The starting design is an 83-residue helical minibinder, set against an HTH hxlR-type domain-containing protein from Bacteroidota.

Starting design: SKKAAIRREGRRRGLELVAELENDPEVSSREAEQRFEQALYEFLAEVIRDAEPGDDLDAYYTEILDGALDLSHDRLDAVEARN

Target: MRKTTSTNFSNEEALAAICPMHNVMRVLGGRWKIALLYFIYQGHHRFGLLQKKMPFITTKMLSAQLKELEQDGLIHRKIYAEMPPRVEYSLTEKAQTLLPVLEDLYNWGERYIAVPA

Here is the predicted structure of the unmutated complex.
Amino acid sequence: MRKTTSTNFSNEEALAAICPMHNVMRVLGGRWKIALLYFIYQGHHRFGLLQKKMPFITTKMLSAQLKELEQDGLIHRKIYAEMPPRVEYSLTEKAQTLLPVLEDLYNWGERYIAVPA
Amino acid sequence: SKKAAIRREGRRRGLELVAELENDPEVSSREAEQRFEQALYEFLAEVIRDAEPGDDLDAYYTEILDGALDLSHDRLDAVEARN
Repeated sequence: MRKTTSTNFSNEEALAAICPMHNVMRVLGGRWKIALLYFIYQGHHRFGLLQKKMPFITTKMLSAQLKELEQDGLIHRKIYAEMPPRVEYSLTEKAQTLLPVLEDLYNWGERYIAVPA
Repeated sequence: SKKAAIRREGRRRGLELVAELENDPEVSSREAEQRFEQALYEFLAEVIRDAEPGDDLDAYYTEILDGALDLSHDRLDAVEARN
């Protein structure tokens, strides 16, 4: 049975409380969020445009990922009340300060991590 | 409330759209995605036209999304996967 042992669960809670990197991975982890931040930064700022860039993401998953990024303060959603309306996403100031860090990780990964066959 | 009414209407529209997509085997996943987005924007346009000064349009759009993806999302995922 895989109900947590108290020791393992307690260690993860302690790391979350005192380890900023653990919290970074909680916020940015997964297949989609880092790519979404880059696509939004590059000007793909509407739901349909983002979905077009990521052909294997489902509508449900894209909606959930954008919602989590917004809740974590990494993107803003803005509704332009023209006709027809526009709904656009943009990076927050917080997310913009993150971009150089992600670029360094990208460059490191490109240089040192093999692409799976 | 107005938010609750919007959520209920979003749910109704989401279920109606999924039923249409399920009954049209020629719709690609790309077309299904485009039609879902179009339906969201059409409902959003109606909400904007009925809005009063001070209304929170961002909150209303959240209710549209949450309603439309409520009970319809597994069926929409299935439609998107068949192509």

Binder helix 2 runs from target Q51 and K52 to a nonpolar patch around P85 and V87. Helix 3 meets the target strand carrying R77 and I79, and helix 4 lies against target T58, T59 and K60. All structures here are predicted, and each outcome comes from comparing computed interfaces, with nothing measured. Each design is made from the best one so far, called the template, and judged against it.

## Design 1: L65I

Problem: L65, in binder helix 3, only grazes target R77. What does its isomer isoleucine do there?

Solution: The result is a large predicted loss, and the binder can no longer be placed reliably. So slight a contact does not explain this; isoleucine's branch near the backbone may suit the helix poorly.

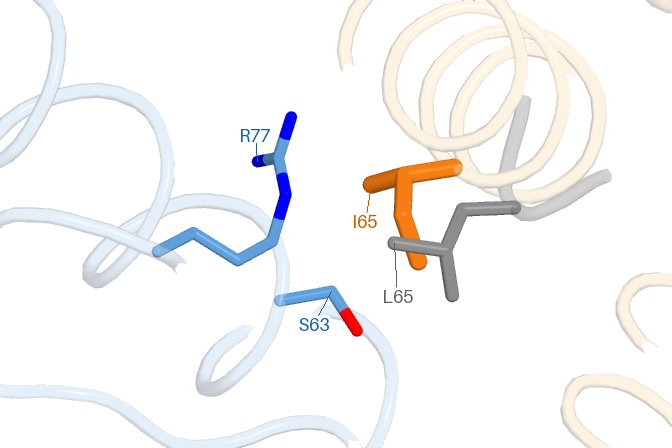
L65I near target S63 and R77, with the old side chain gray, the new one orange and target residues blue. Here and below, any dashes link polar atoms that lie close in one sampled model; the text goes by what most predictions agree on, which may be fewer bonds.

## Design 2: F36S

Problem: The ring of binder F36, in helix 2, rests on target T59. How does a small, polar serine compare?

Solution: F36S is strongly disfavored by the calculation, and no dependable binding mode emerges. Serine probably leaves empty a space that the ring fills.

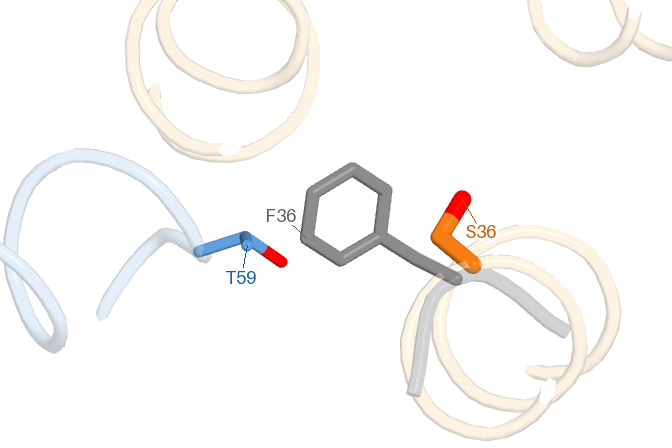
F36S overlaid on the template's pose, with target T59.

## Design 3: R49E/Y61L

Problem: Binder R49, in helix 2, leans on target M83, while Y61, in helix 3, covers target R77, I79 and V87. What follows from reversing the charge of one and making the other aliphatic?

Solution: The pair underperforms badly in silico, leaving the binder's position uncertain. This design alone cannot divide the cost between the mutations.

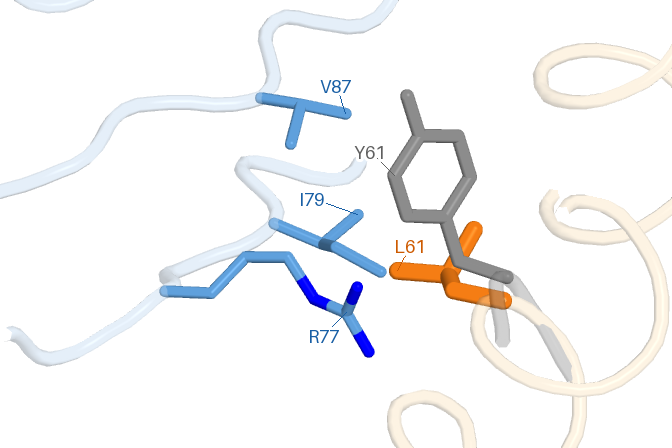
Y61L overlaid on the template's pose, with target R77, I79 and V87.

## Design 4: I48V

Problem: I48, in binder helix 2, nestles among target A81, M83 and P85. Valine is one carbon smaller. Does that matter?

Solution: It brings a large predicted loss, with no trustworthy placement of the binder. Reaching this target loop may take isoleucine's full length.

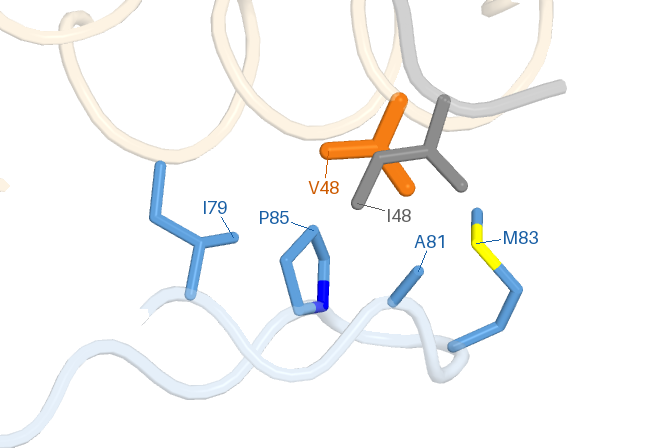
I48V with target I79, A81, M83 and P85.

## Design 5: Y41F

Problem: Binder Y41, in helix 2, lies against target V87. What happens when the ring stays and the hydroxyl goes?

Solution: The calculation heavily disfavors Y41F and settles on no clear complex. The hydroxyl may have a polar role, although the template's contact with V87 does not establish one.

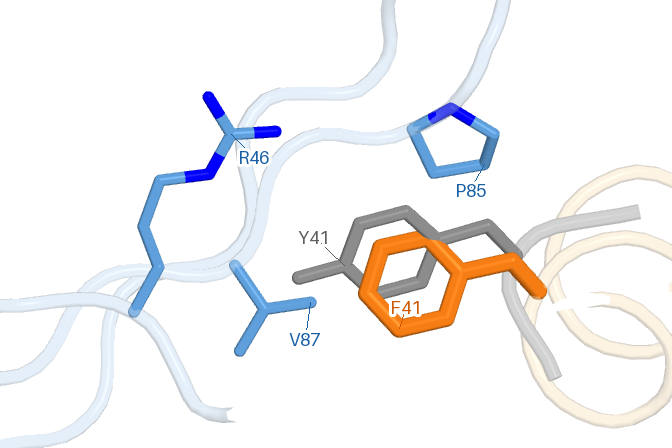
Y41F with target R46, P85 and V87.

## Design 6: Y61F

Problem: How does the same exchange play out at binder Y61, over target R77, I79 and V87?

Solution: Y61F underperforms by a wide margin in silico, and its docking is unreliable. An aromatic ring alone seems insufficient; tyrosine's polar tip may suit a site that is partly charged and partly nonpolar.

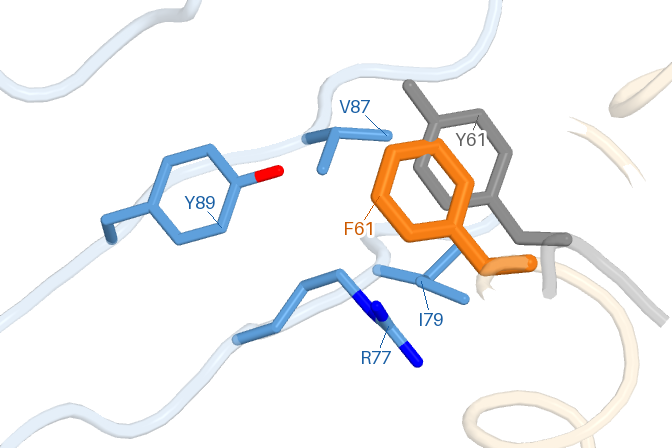
Y61F with target R77, I79, V87 and Y89.

## Design 7: R30D/A45G

Problem: In binder helix 2, R30 presses against target K52, another positive residue, and A45 touches target P85. What do aspartate and glycine do in their places?

Solution: R30D/A45G is favored by the calculation and becomes the template. D30 has no consistent target contact, and G45 just brushes target M83 and P85. Relief of charge repulsion is a plausible reason, but neither mutation is tested alone.

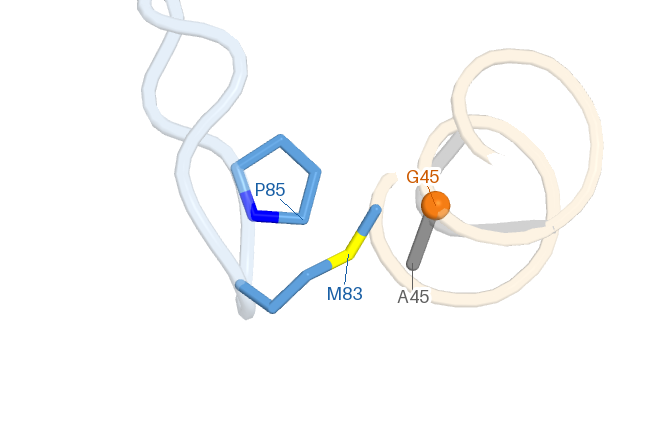
A45G with target M83 and P85.

## Design 8: R49Y

Problem: Binder R49 lies along target M83. How does a tyrosine fare beside that methionine?

Solution: A large predicted loss follows, and the binder finds no convincing position. The rigid ring may fit the loop less well than flexible arginine, or the positive charge may matter.

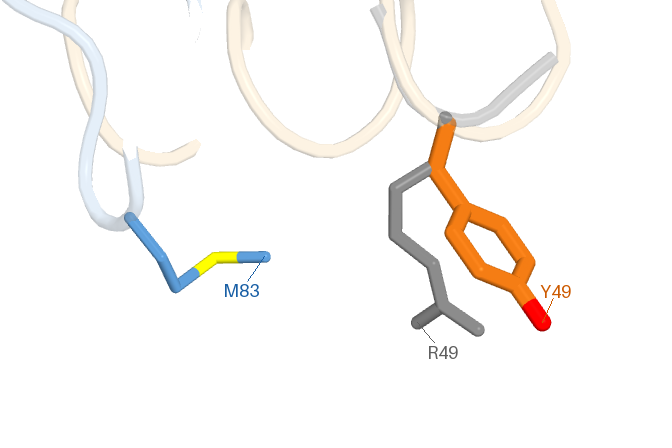
R49Y with target M83.

## Design 9: Q34D

Problem: Q34, in binder helix 2, hardly reaches target K52. What is the effect of a shorter, negative side chain?

Solution: Q34D gives a large predicted gain and is carried forward. D34 forms a salt bridge with K52, and binder E33 now does too, while binder E80 loses its hydrogen bond to the backbone of target T59. Pairing the lysine with acidic partners probably outweighs that loss.

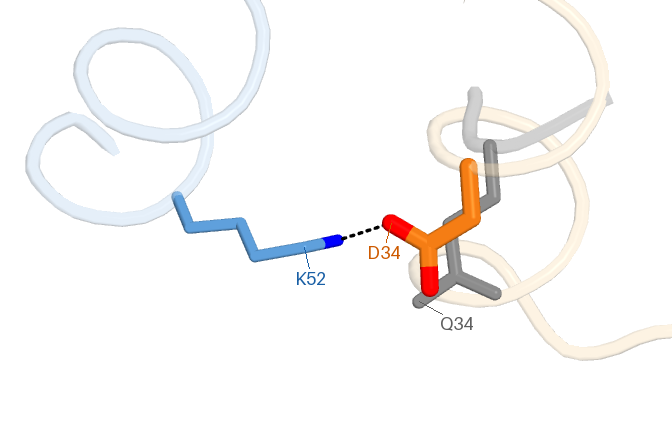
Q34D with target K52.

## Design 10: R49E

Problem: In this template, binder R49 only skims target M83. What does glutamate do here as a single mutation?

Solution: R49E underperforms in silico. E49 touches M83 just as lightly, so the contacts offer no explanation. Together with R49Y, the result suggests that arginine's charge or length is useful.

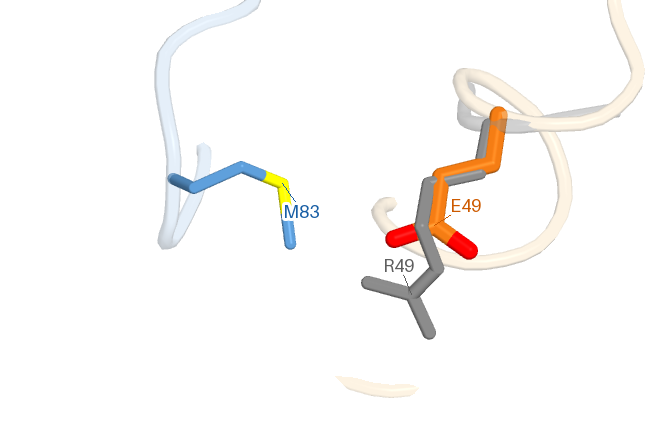
R49E with target M83.

## Design 11: H73E

Problem: H73, in binder helix 4, rests on target K60 and hydrogen-bonds to it. How does glutamate compare as the lysine's partner?

Solution: H73E is disfavored by the calculation. E73 stays against K60 and makes a salt bridge, but the bridge from binder E33 to target K52 disappears. The new pair may cost more elsewhere than it supplies locally.

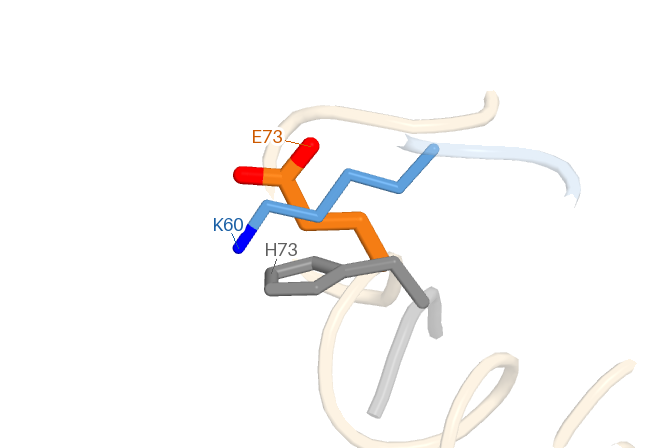
H73E with target K60.

## Design 12: E33I

Problem: Binder E33, in helix 2, touches target Q51 and pairs with the charge of K52. What happens with a nonpolar isoleucine?

Solution: E33I outperforms the template in silico and replaces it. I33 fits against target G48, Q51 and K52, and covering this helix may be worth more than an exposed salt bridge.

Other contacts shift too. Binder D30 now meets target K52, E37 hydrogen-bonds to the backbone of target F47, and Y41 reaches target P85. Binder F36, I48 and Y61 lose their packing against target T59, M83 and I79, respectively.

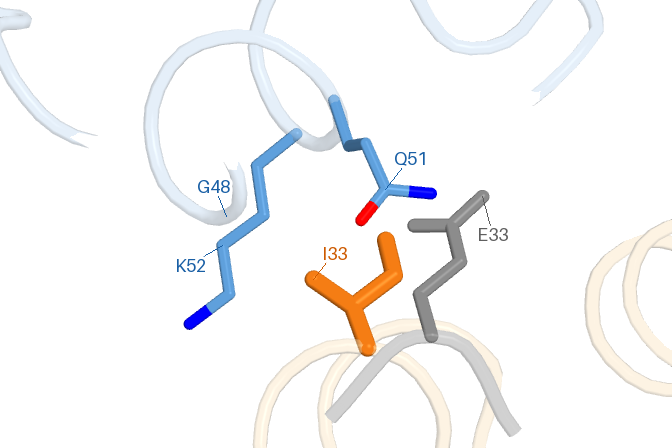
E33I with target G48, Q51 and K52.

## Design 13: D58S

Problem: D58, in binder helix 3, holds target R77 through a salt bridge and a backbone hydrogen bond, but sits near negative target E70. What does neutral serine change?

Solution: The prediction is essentially level, and the template keeps D58. S58 retains the backbone bond and trades the salt bridge for a hydrogen bond to R77. Losing both an attraction and a repulsion may roughly cancel out.

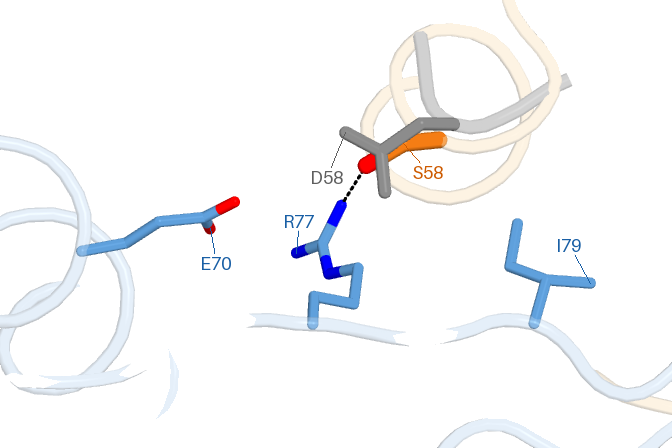
D58S with target E70, R77 and I79.

## Design 14: E37D/L69Q

Problem: Binder E37, in helix 2, lies against target R46, forms a salt bridge with it and hydrogen-bonds to the backbone of F47 and G48. Binder L69, in helix 3, touches target T59. What comes of shortening the acid and making the leucine polar?

Solution: The predicted loss is large. D37 keeps only the bond to G48, while Q69 stays on T59 and adds a hydrogen bond to the backbone of target K60. Aspartate's shorter reach is a likely cause, though L69Q may contribute.

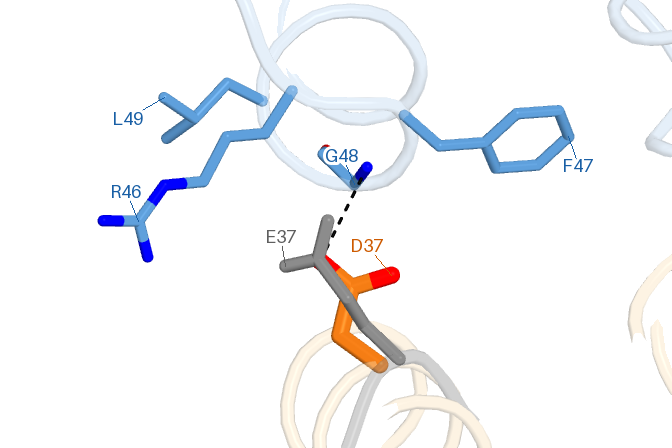
E37D with target R46, F47, G48 and L49.

## Design 15: L44F/L76A

Problem: Binder L44, in helix 2, contacts target I79 and P85, and L76, in helix 4, contacts target T59. What if the first grows and the second shrinks?

Solution: The calculation disfavors the pair. F44 adds target V87 to its contacts, but A76 has no lasting partner. Binder I48 also leaves target A81, and binder D77 loses target T58 and its bond to the T59 backbone. Either mutation could be loosening the fit.

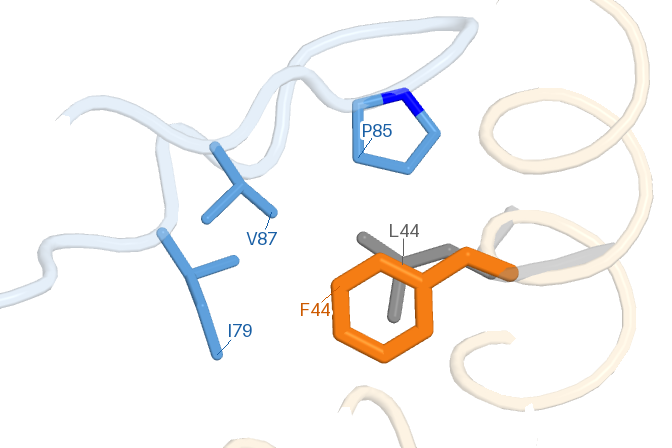
L44F with target I79, P85 and V87.

## Design 16: F36H/E37F

Problem: Binder F36 now sits against target F47, while E37 engages target R46 and the backbone of F47 and G48. How do histidine and phenylalanine serve there?

Solution: This design underperforms severely in silico and yields no well-defined complex. Phenylalanine cannot make glutamate's polar bonds, and histidine is less hydrophobic than the ring it replaces. Either or both may be responsible.

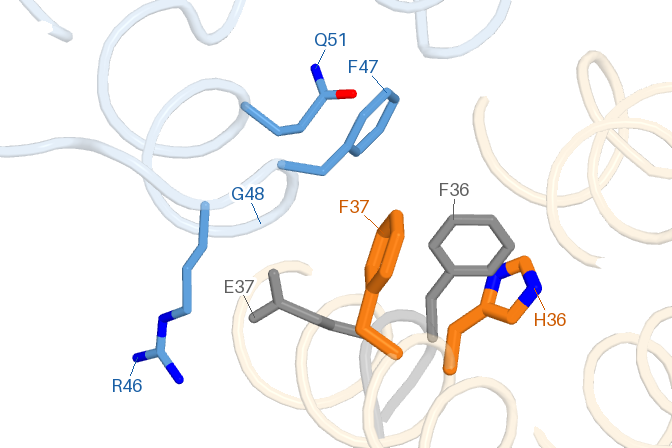
F36H/E37F with target R46, F47, G48 and Q51.

## Design 17: Y61L

Problem: Binder Y61 now lies on target R77 and V87. What does leucine do here when binder R49 is left alone?

Solution: Y61L by itself is a large predicted loss, with the binder's placement unresolved. Taken with Y61F, this suggests that the site needs the whole tyrosine, hydroxyl included.

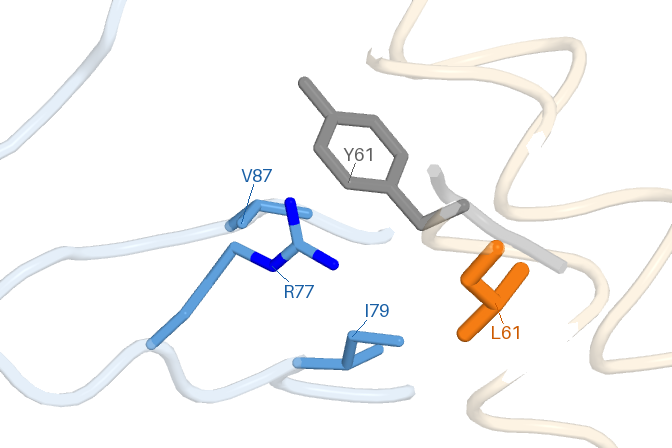
Y61L superimposed on the template's pose, with target R77 and V87.

## Design 18: D77E

Problem: Binder D77, in helix 4, touches target T58 and hydrogen-bonds to the side chain and backbone of T59. What does a longer acid do?

Solution: The calculation finds little difference, so the template stands. E77 keeps the T58 contact without those bonds. Binder E80 now hydrogen-bonds to T59 and F36 touches it, while binder L65 leaves target F47. The new contacts may make up for the lost ones.

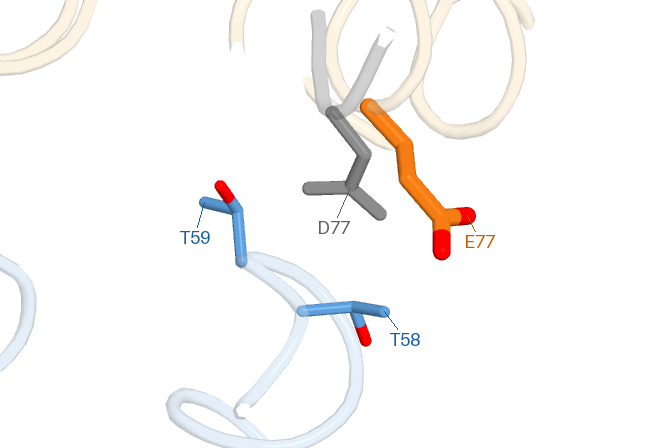
D77E with target T58 and T59.

## Design 19: I48K

Problem: Binder I48 rests against target A81 and P85. How does a longer, positively charged lysine fare?

Solution: I48K is strongly disfavored by the calculation, which cannot position the binder with any certainty. A charge probably suits this nonpolar patch poorly, and I48V suggests that size matters as well.

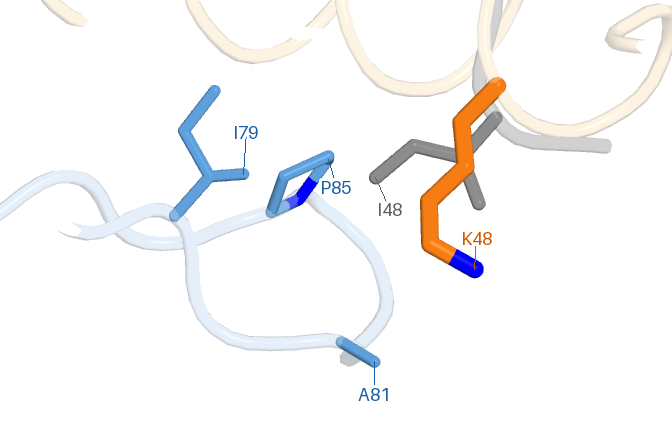
I48K with target I79, A81 and P85.

## What the target wants

The best of the series is design 12, carrying R30D/E33I/Q34D/A45G. Its interface is confidently modelled, and it shows a large predicted gain over the start.

Final design: SKKAAIRREGRRRGLELVAELENDPEVSSDEAIDRFEQALYEFLGEVIRDAEPGDDLDAYYTEILDGALDLSHDRLDAVEARN

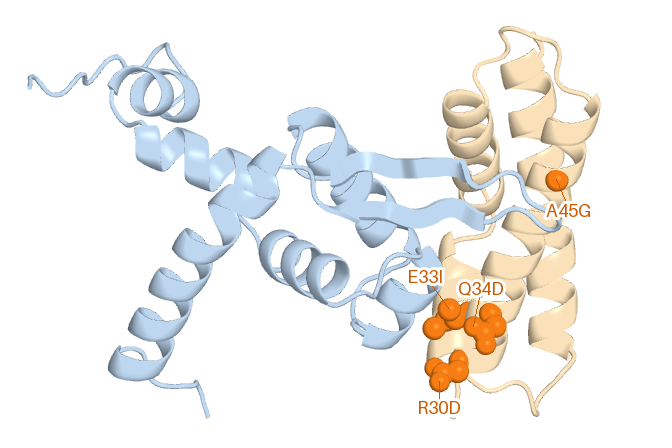
The final complex, with the target pale blue, the binder pale orange and the side chains that differ from the start as orange spheres.

Near target K52, the predictions favor an acid at binder position 34 and nonpolar isoleucine at 33. They also favor D30 with G45, though only as a pair. Next door, they appear to prefer binder F36 against target F47, and a glutamate at 37 long enough to reach both target R46 and the adjoining backbone, although 37 is never changed alone.

Across the target surface from R77 to V87, the predictions favor tyrosines at binder positions 41 and 61, isoleucine at 48 and arginine at 49. They also favor keeping binder L65 and H73, and the pair L44 and L76. Binder positions 58 and 77 are more forgiving, accepting serine and glutamate, respectively.

The changes to avoid, by these predictions, are removing either tyrosine's hydroxyl, shrinking binder F36, and shrinking or charging binder I48. Even a swap as mild as L65I can carry a large computed cost, and a new salt bridge has to be judged alongside what happens to the rest of the interface.